# A helical minibinder against a NifU N-terminal domain

The binder covered a largely helical face of a bacterial NIF system FeS cluster assembly NifU N-terminal domain-containing protein, where hydrophobic patches and histidines lay among acidic side chains. All complexes were modeled, and every binding outcome was a prediction rather than a measurement.

Target: MVHKFQTYGKKERMGYPVMQESSDILMGTVREYAEAEKEEVYGEKLFDLNREPTLMGRMENPTSSGIITGHCGETMEIYLRIEGERIEEISFFSDGCASSLACGSVAAELARGKNIDDAAAIEGDTILMVLKGLTEEETHCAYLAAEALHAAIHNWMLRQ

Starting binder, 63 residues: MTAKERALRFIETRMQRFAQFADANLARSRERGAEPETLEFIEDFFLDVQEGLKRLKRDTEAR

Backbone model:
Amino acid sequence: MVHKFQTYGKKERMGYPVMQESSDILMGTVREYAEAEKEEVYGEKLFDLNREPTLMGRMENPTSSGIITGHCGETMEIYLRIEGERIEEISFFSDGCASSLACGSVAAELARGKNIDDAAAIEGDTILMVLKGLTEEETHCAYLAAEALHAAIHNWMLRQ
Amino acid sequence: MTAKERALRFIETRMQRFAQFADANLARSRERGAEPETLEFIEDFFLDVQEGLKRLKRDTEAR
């Protein structure tokens, strides 16, 4: 980022959060989040992914899907279209809170375009390293998303 | 390798990695001073996931 960013600059210093700028992004880590880069920047960037329509939604005729209901009754659904052992399309749906939506979106973005073996290596910790700002109680949402992804992969394996 | 065998290996890998991961996450939360109620919630969630994986393994073996 974001630079800035808040934090940005180099950010360093910079312990206090700087909210706003938008333009920066997700990147690569880019320079980005910069801000926040450090960590706060990543968190902001990734919460915005919860609102991307192309990754949230139930897929028609998926190759496979996984649905996990968590301890509090939250449901996480992951849908995969797989060709040649590569995830060509992925989407998620959740009836949970903002943290569930963020985790589902991150899981989907991390898995998109990967072969099955690489996607199978995505864990709850992988998602937590990308998302910042979750409370200790909210960390289960990352595991729920990872488990739903793993369930979708498992179901695909059984059809082979 | 058959589809069933591949799926079972995947489940076994998931069970092993999840157990290690759950232990590390709980230890980290204790170190950060999480309240007992929060630790119990996290622990209960991990136990539910582990039970679900055991059930999935049994169901896959029975296919």
């Amino acid at each position: 980022m974001v630079h800035k960013f808040q934090t940005y600059g180099k950010k360093e210093r910079m312990g206090y959060p700087v909210m706003q700028e938008s333009s920066d992004i997700l990147m690569g880590t880019v320079r980005e989040y910069a801000e926040a880069e450090k960590e706060e920047v990543y968190g902001e960037k990734l919460f915005d992914l919860n609102r991307e329509p192309t990754l949230m939604g139930r897929m028609e005729n998926p190759t496979s899907s996984g649905i996990i209901t968590g301890h509090c009754g939250e449901t996480m659904e992951i849908y995969l279209r797989i060709e040649g052992e590569r995830i060509e399309e992925i989407s998620f749906f959740s009836d949970g809170c903002a943290s569930s939506l963020a985790c589902g979106s991150v899981a989907a973005e991390l898995a998109r375009g990967k072969n099955i073996d690489d996607a199978a290596a995505i864990e709850g910790d992988t998602i937590l390293m990308v998302l910042k700002g979750l409370t200790e109680e909210e960390t289960h949402c990352a595991y729920l998303a990872a488990e739903a992804l793993h369930a979708a992969i498992h179901n695909w394996m059984l059809r082979q | 390798m058959t589809a069933k065998e591949r799926a079972l290996r995947f489940i076994e890998t998931r069970m092993q990695r999840f157990a290690q991961f759950a232990d590390a996450n709980l230890a980290r939360s204790r170190e950060r001073g999480a309240e007992p109620e929060t630790l119990e919630f996290i622990e209960d969630f991990f136990l539910d996931v582990q039970e679900g994986l055991k059930r999935l393994k049994r169901d896959t073996e029975a296919r």

The binder's first helix ran from the target's C-terminus past M157, H150 and Y143 to E136, and its second returned past H140 and H71. Each mutant was built on and compared with the incumbent, the best design up to that point. All replacements were in the binder.

## I42A/V49N

Predicted binding was weaker with I42A/V49N. On the second helix, A42 lost isoleucine's contact with target E136, and polar N49 only grazed target E147. Either loss of nonpolar packing could have been responsible.

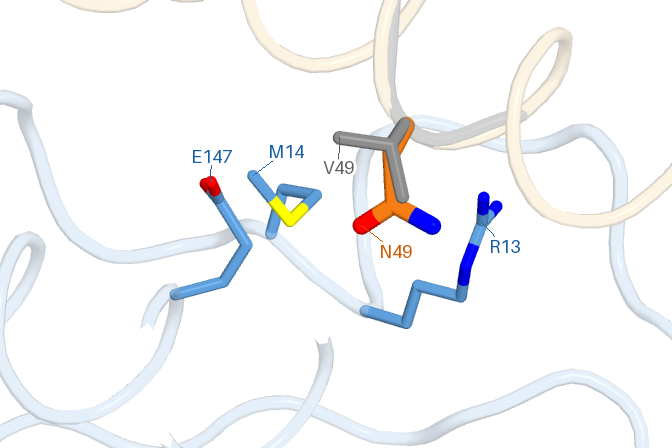
V49N near target R13, M14 and E147, with the old side chain gray, the new one orange and target residues blue. Each close-up shows one of several predicted models, with close polar atoms joined by dashes; some don't hold up in repeat predictions, and the text doesn't count them.

## A3P/I42Q

A3P/I42Q made predicted binding much stronger and became the incumbent. P3, at the start of the first helix where proline is readily accommodated, kept the contact with target Q160. Q42 exchanged packing against target E136 for a hydrogen bond to its backbone, and the binder resettled, bringing A34 against E136 too. The new bond plausibly helped, though neither replacement was tested alone.

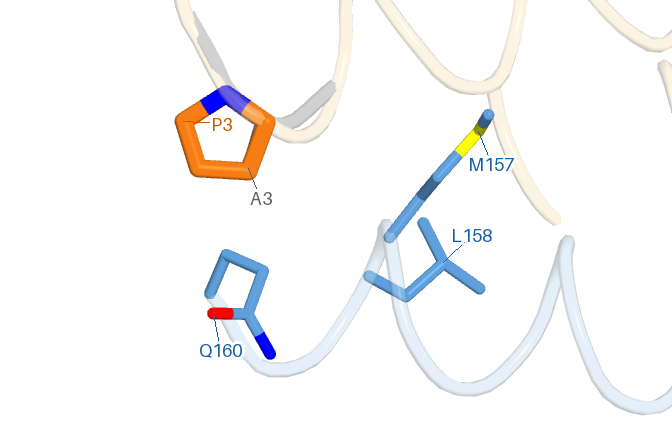
A3P near target M157, L158 and Q160.

## F45Q

F45Q gave weaker predicted binding. The phenylalanine on the second helix had lain against target H140, Y143 and L144; glutamine reached H71 and H140 but left the other two. A flexible amide probably covered this aromatic and aliphatic patch less well than a ring.

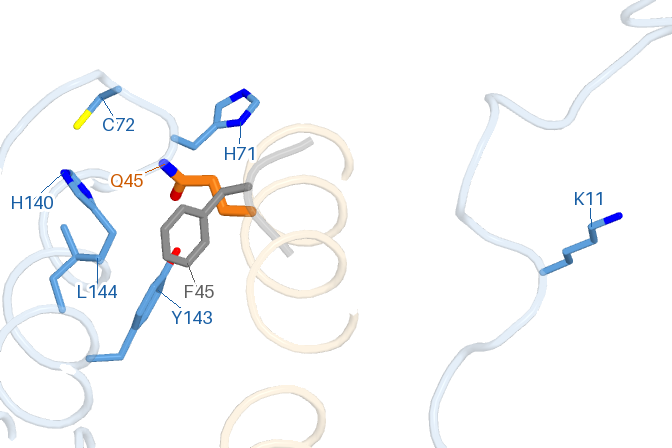
F45Q among target H71, H140, Y143 and L144.

## T38I

T38I left predicted binding about the same, and the incumbent stayed. Early in the second helix, isoleucine still touched target E136 but lost threonine's packing and hydrogen bond with E137, which therefore seemed dispensable.

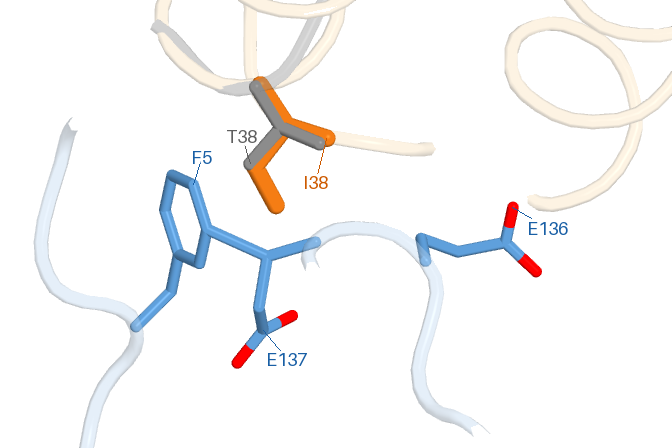
T38I beside target E136 and E137.

## F45L/R55E

With F45L/R55E, predicted binding was much weaker. L45 held only target Y143, giving up H140 and L144. Position 55 had no lasting target contact in either form, although the charge reversal could have been unfavorable near an acidic surface. Alongside F45Q, this suggested that position 45 needed a broad ring as well as hydrophobicity.

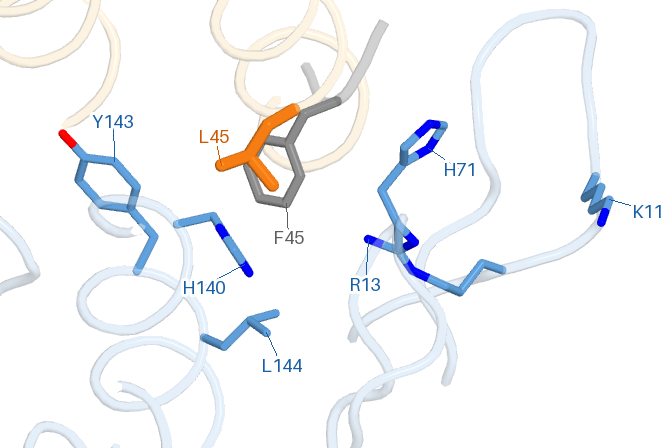
F45L near target H140, Y143 and L144.

## N25F/G52N

Predicted binding became much weaker with N25F/G52N. On the first helix, N25 had rested against target Y143, whereas F25 only brushed E136 and T139. The binder moved, and its R28 lost a salt bridge to target D125. The ring may have been too bulky, but N52, despite making no persistent target contact, could also have disturbed the fold.

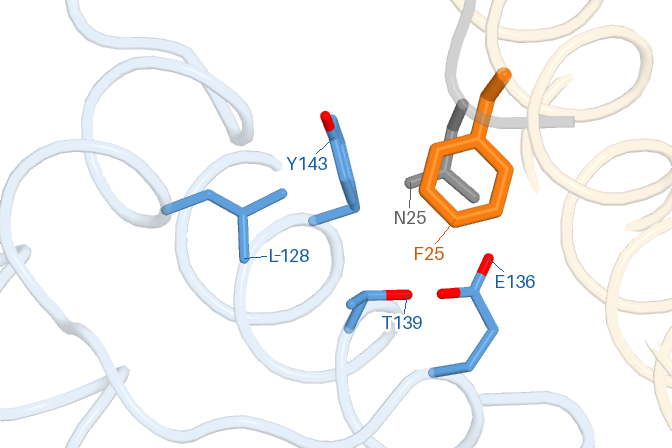
N25F near target E136, T139 and Y143.

## A7L/F41Y

The A7L/F41Y mutant had much weaker predicted binding. L7 added target H154 and M157 to alanine's contact with L158, while Y41 kept target H71 and H140 but lost C72. Binder R6 also left target W156. Extra bulk at either site may have pushed the binder out of register.

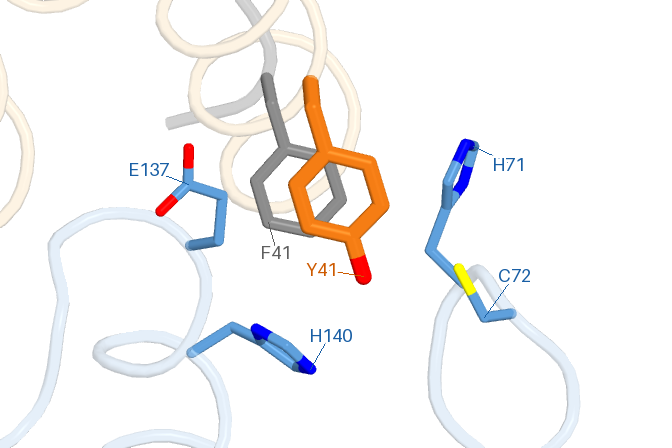
F41Y beside target H71, C72 and H140.

## R14G/R28Y

R14G/R28Y made predicted binding much weaker. These first-helix arginines had supplied packing against target H150 and the salt bridge to target D125, respectively. The mutant could not be placed reliably, so its contacts were unknown. Losing positive charge and putting flexible glycine into a helix were both plausible causes.

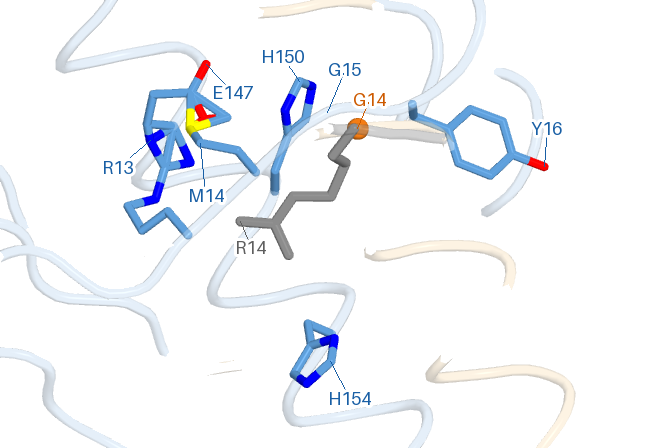
R14G, overlaid on the earlier complex, near target E147, H150 and H154.

## F10W

F10W alone was enough to make predicted binding much weaker. On the first helix, F10 had nestled among target A120, H150, I153, H154 and M157. No trustworthy arrangement emerged for tryptophan, suggesting a closely fitted pocket that could not take the larger ring.

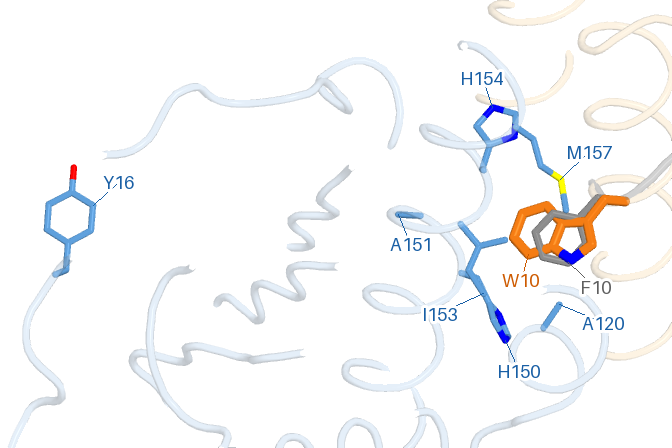
F10W with target A120, H150, I153, H154 and M157.

## D44E/Q50Y

Predicted binding was stronger with D44E/Q50Y, which became the incumbent. E44 touched target H71, as aspartate had. Q50 had made no lasting contact, but Y50 met F5 in the target's N-terminal loop, and binder A22 and F46 joined it there. This new hydrophobic cluster may have outweighed the lost contact between binder V49 and target E147, though the replacements were not separated.

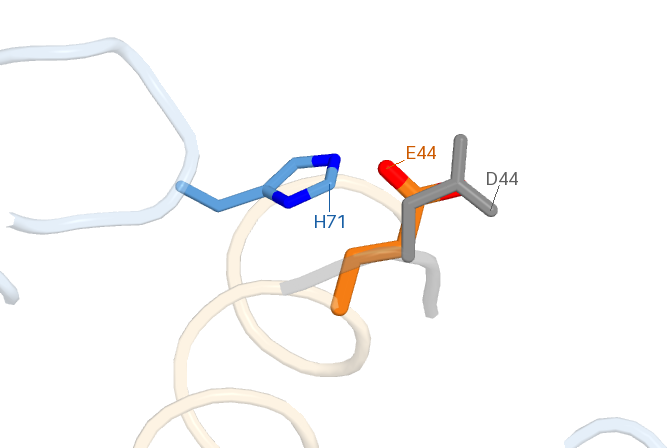
D44E beside target H71.

## F45Q on the D44E/Q50Y background

This time F45Q gave much weaker predicted binding. Glutamine hydrogen-bonded to the backbone of target H71 and touched H140, but again abandoned Y143 and L144. The added bond apparently could not make up for the ring's packing.

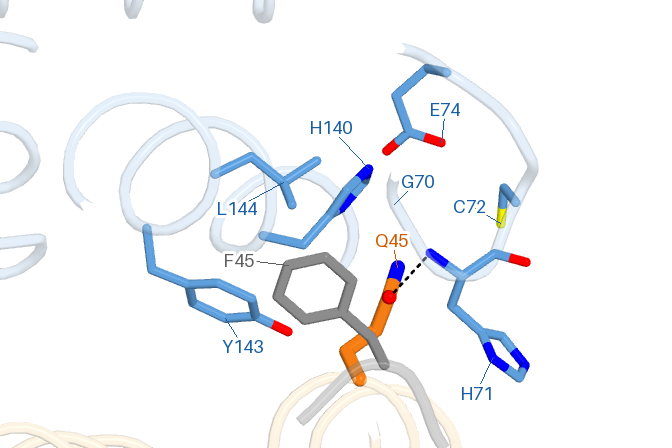
F45Q among target H71, H140, Y143 and L144.

## F21Q

F21Q produced stronger predicted binding and was carried forward. Midway along the first helix, glutamine kept phenylalanine's contacts with target E123 and D125, added Y143, and hydrogen-bonded to the backbone of G124 and D125. Binder N25 also gained a hydrogen bond to target Y143. An amide probably suited this acidic site because it could pair with backbone groups that a phenyl ring could only cover.

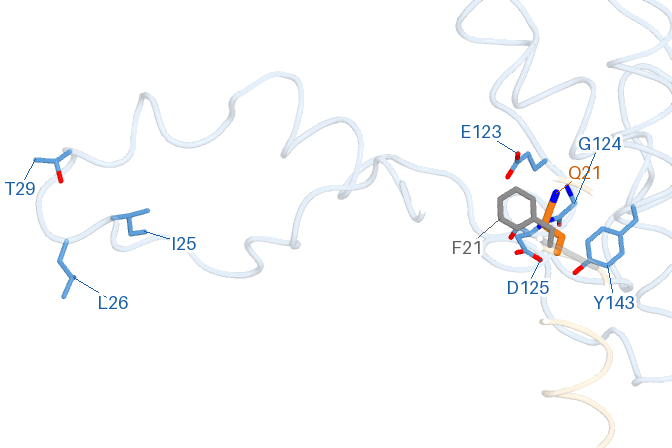
F21Q near target E123, G124, D125 and Y143.

## R30Q/L47V

Predicted binding was essentially unchanged by R30Q/L47V, so the incumbent was kept. Neither residue at position 30 engaged the target consistently, and V47 met target F5 as leucine had. The hydrogen bond from binder N25 to target Y143 disappeared without evident cost.

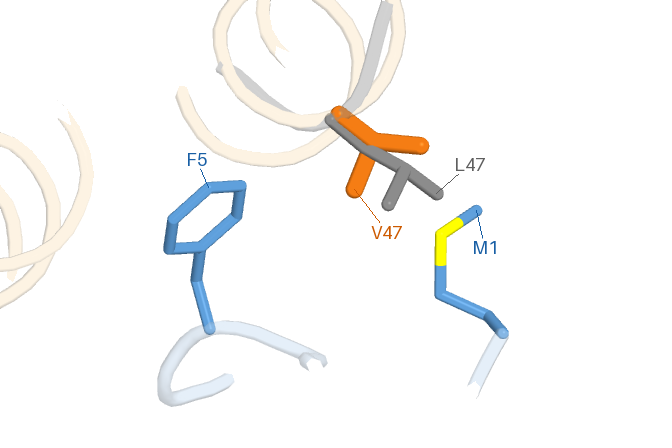
L47V near target M1 and F5.

## F10R/Y50Q

F10R/Y50Q resulted in much weaker predicted binding. It put a charge at the position that had filled the pocket by target I153 and M157, and removed the tyrosine from target F5. The mutant's placement was too uncertain to read contacts, and either lost ring could have mattered.

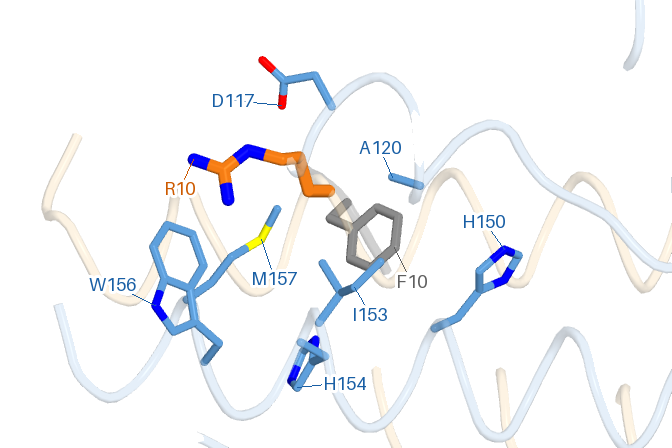
F10R, overlaid on the earlier complex, near target A120, H150, I153 and M157.

## I11M/S29W

For I11M/S29W, predicted binding was much weaker. M11 made fuller contact with target H154, and W29 traded serine's hydrogen bond to target E136 for packing against E136 and T139. The salt bridges from binder R28 to target D125 and binder R32 to target E136 both broke. The large ring may have disrupted this polar network, although M11 could not be ruled out.

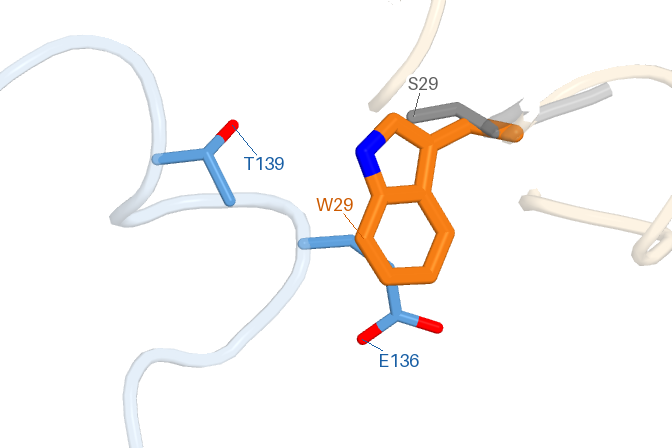
S29W beside target E136 and T139.

## R6Q/F10I

R6Q/F10I left predicted binding much weaker. Neutral Q6 lost the salt bridges to target E85 and D117 and the contact with W156, only skimming M157. I10 retained just M157 from the phenylalanine's pocket. Both charge pairing and pocket filling suffered, so neither alone could be blamed.

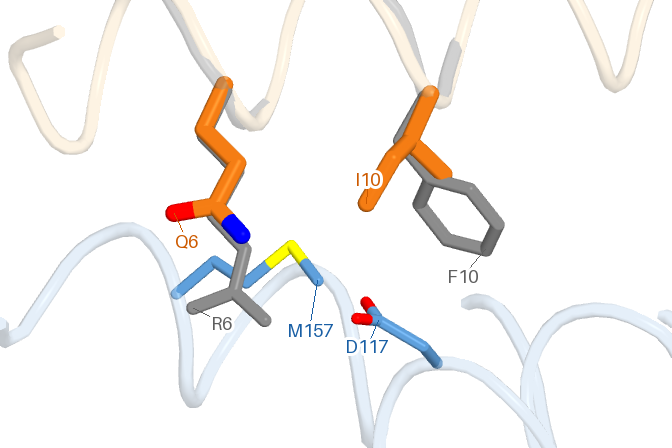
R6Q/F10I near target D117 and M157.

## A22S/F46L

Predicted binding was much weaker with A22S/F46L. S22 still touched target F5, and L46 still touched target F5 and Y143, so their contacts did not explain the result. The binder did shift, drawing its F45 away from target Y143, perhaps because the hydrophobic cluster fitted less snugly.

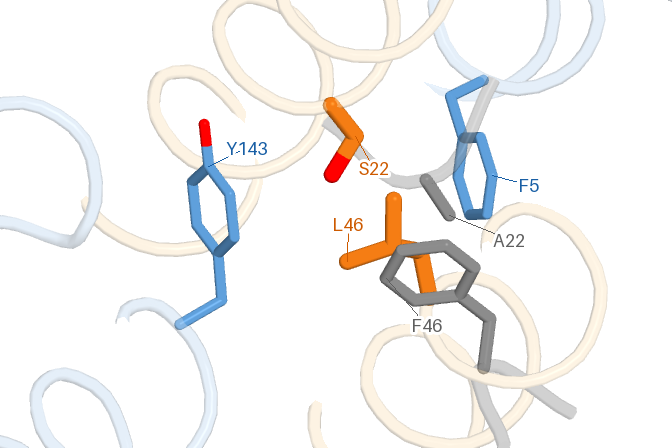
A22S/F46L near target F5 and Y143.

## The final design and the target's preferences

The best design overall carried A3P/F21Q/I42Q/D44E/Q50Y. Its predicted binding was much stronger than the starting binder's, and its interface was modeled with confidence.

Final binder: MTPKERALRFIETRMQRFAQQADANLARSRERGAEPETLEFQEEFFLDVYEGLKRLKRDTEAR

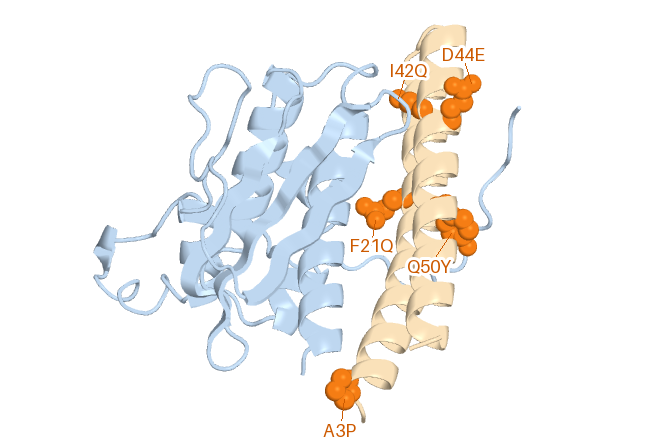
The final complex, with the target pale blue, the binder pale orange and side chains that differ from the start as orange spheres.

The predictions favored phenylalanine at two binder positions: 10, in the pocket around target H150, I153 and M157, and 45, across target H140, Y143 and L144. Every mutant altering either had weaker predicted binding. At position 21 they preferred glutamine, which could reach the backbone of target G124 and D125.

Paired replacements gave less certain support to Q42 at the backbone of target E136, and to binder A22, F46 and Y50 around target F5. The same caution applied to keeping binder F41 by target C72, and arginines at 6, 14, 28 and 32 facing target carboxylates. Binder positions 30, 38 and 47 tolerated the changes tried.

The predictions argued against shrinking or enlarging the phenylalanine anchors and, more tentatively, against added bulk at binder positions 7, 25 and 29. Overall, they favored well-fitted rings on the target's hydrophobic patches, and amides or arginines along its acidic edges.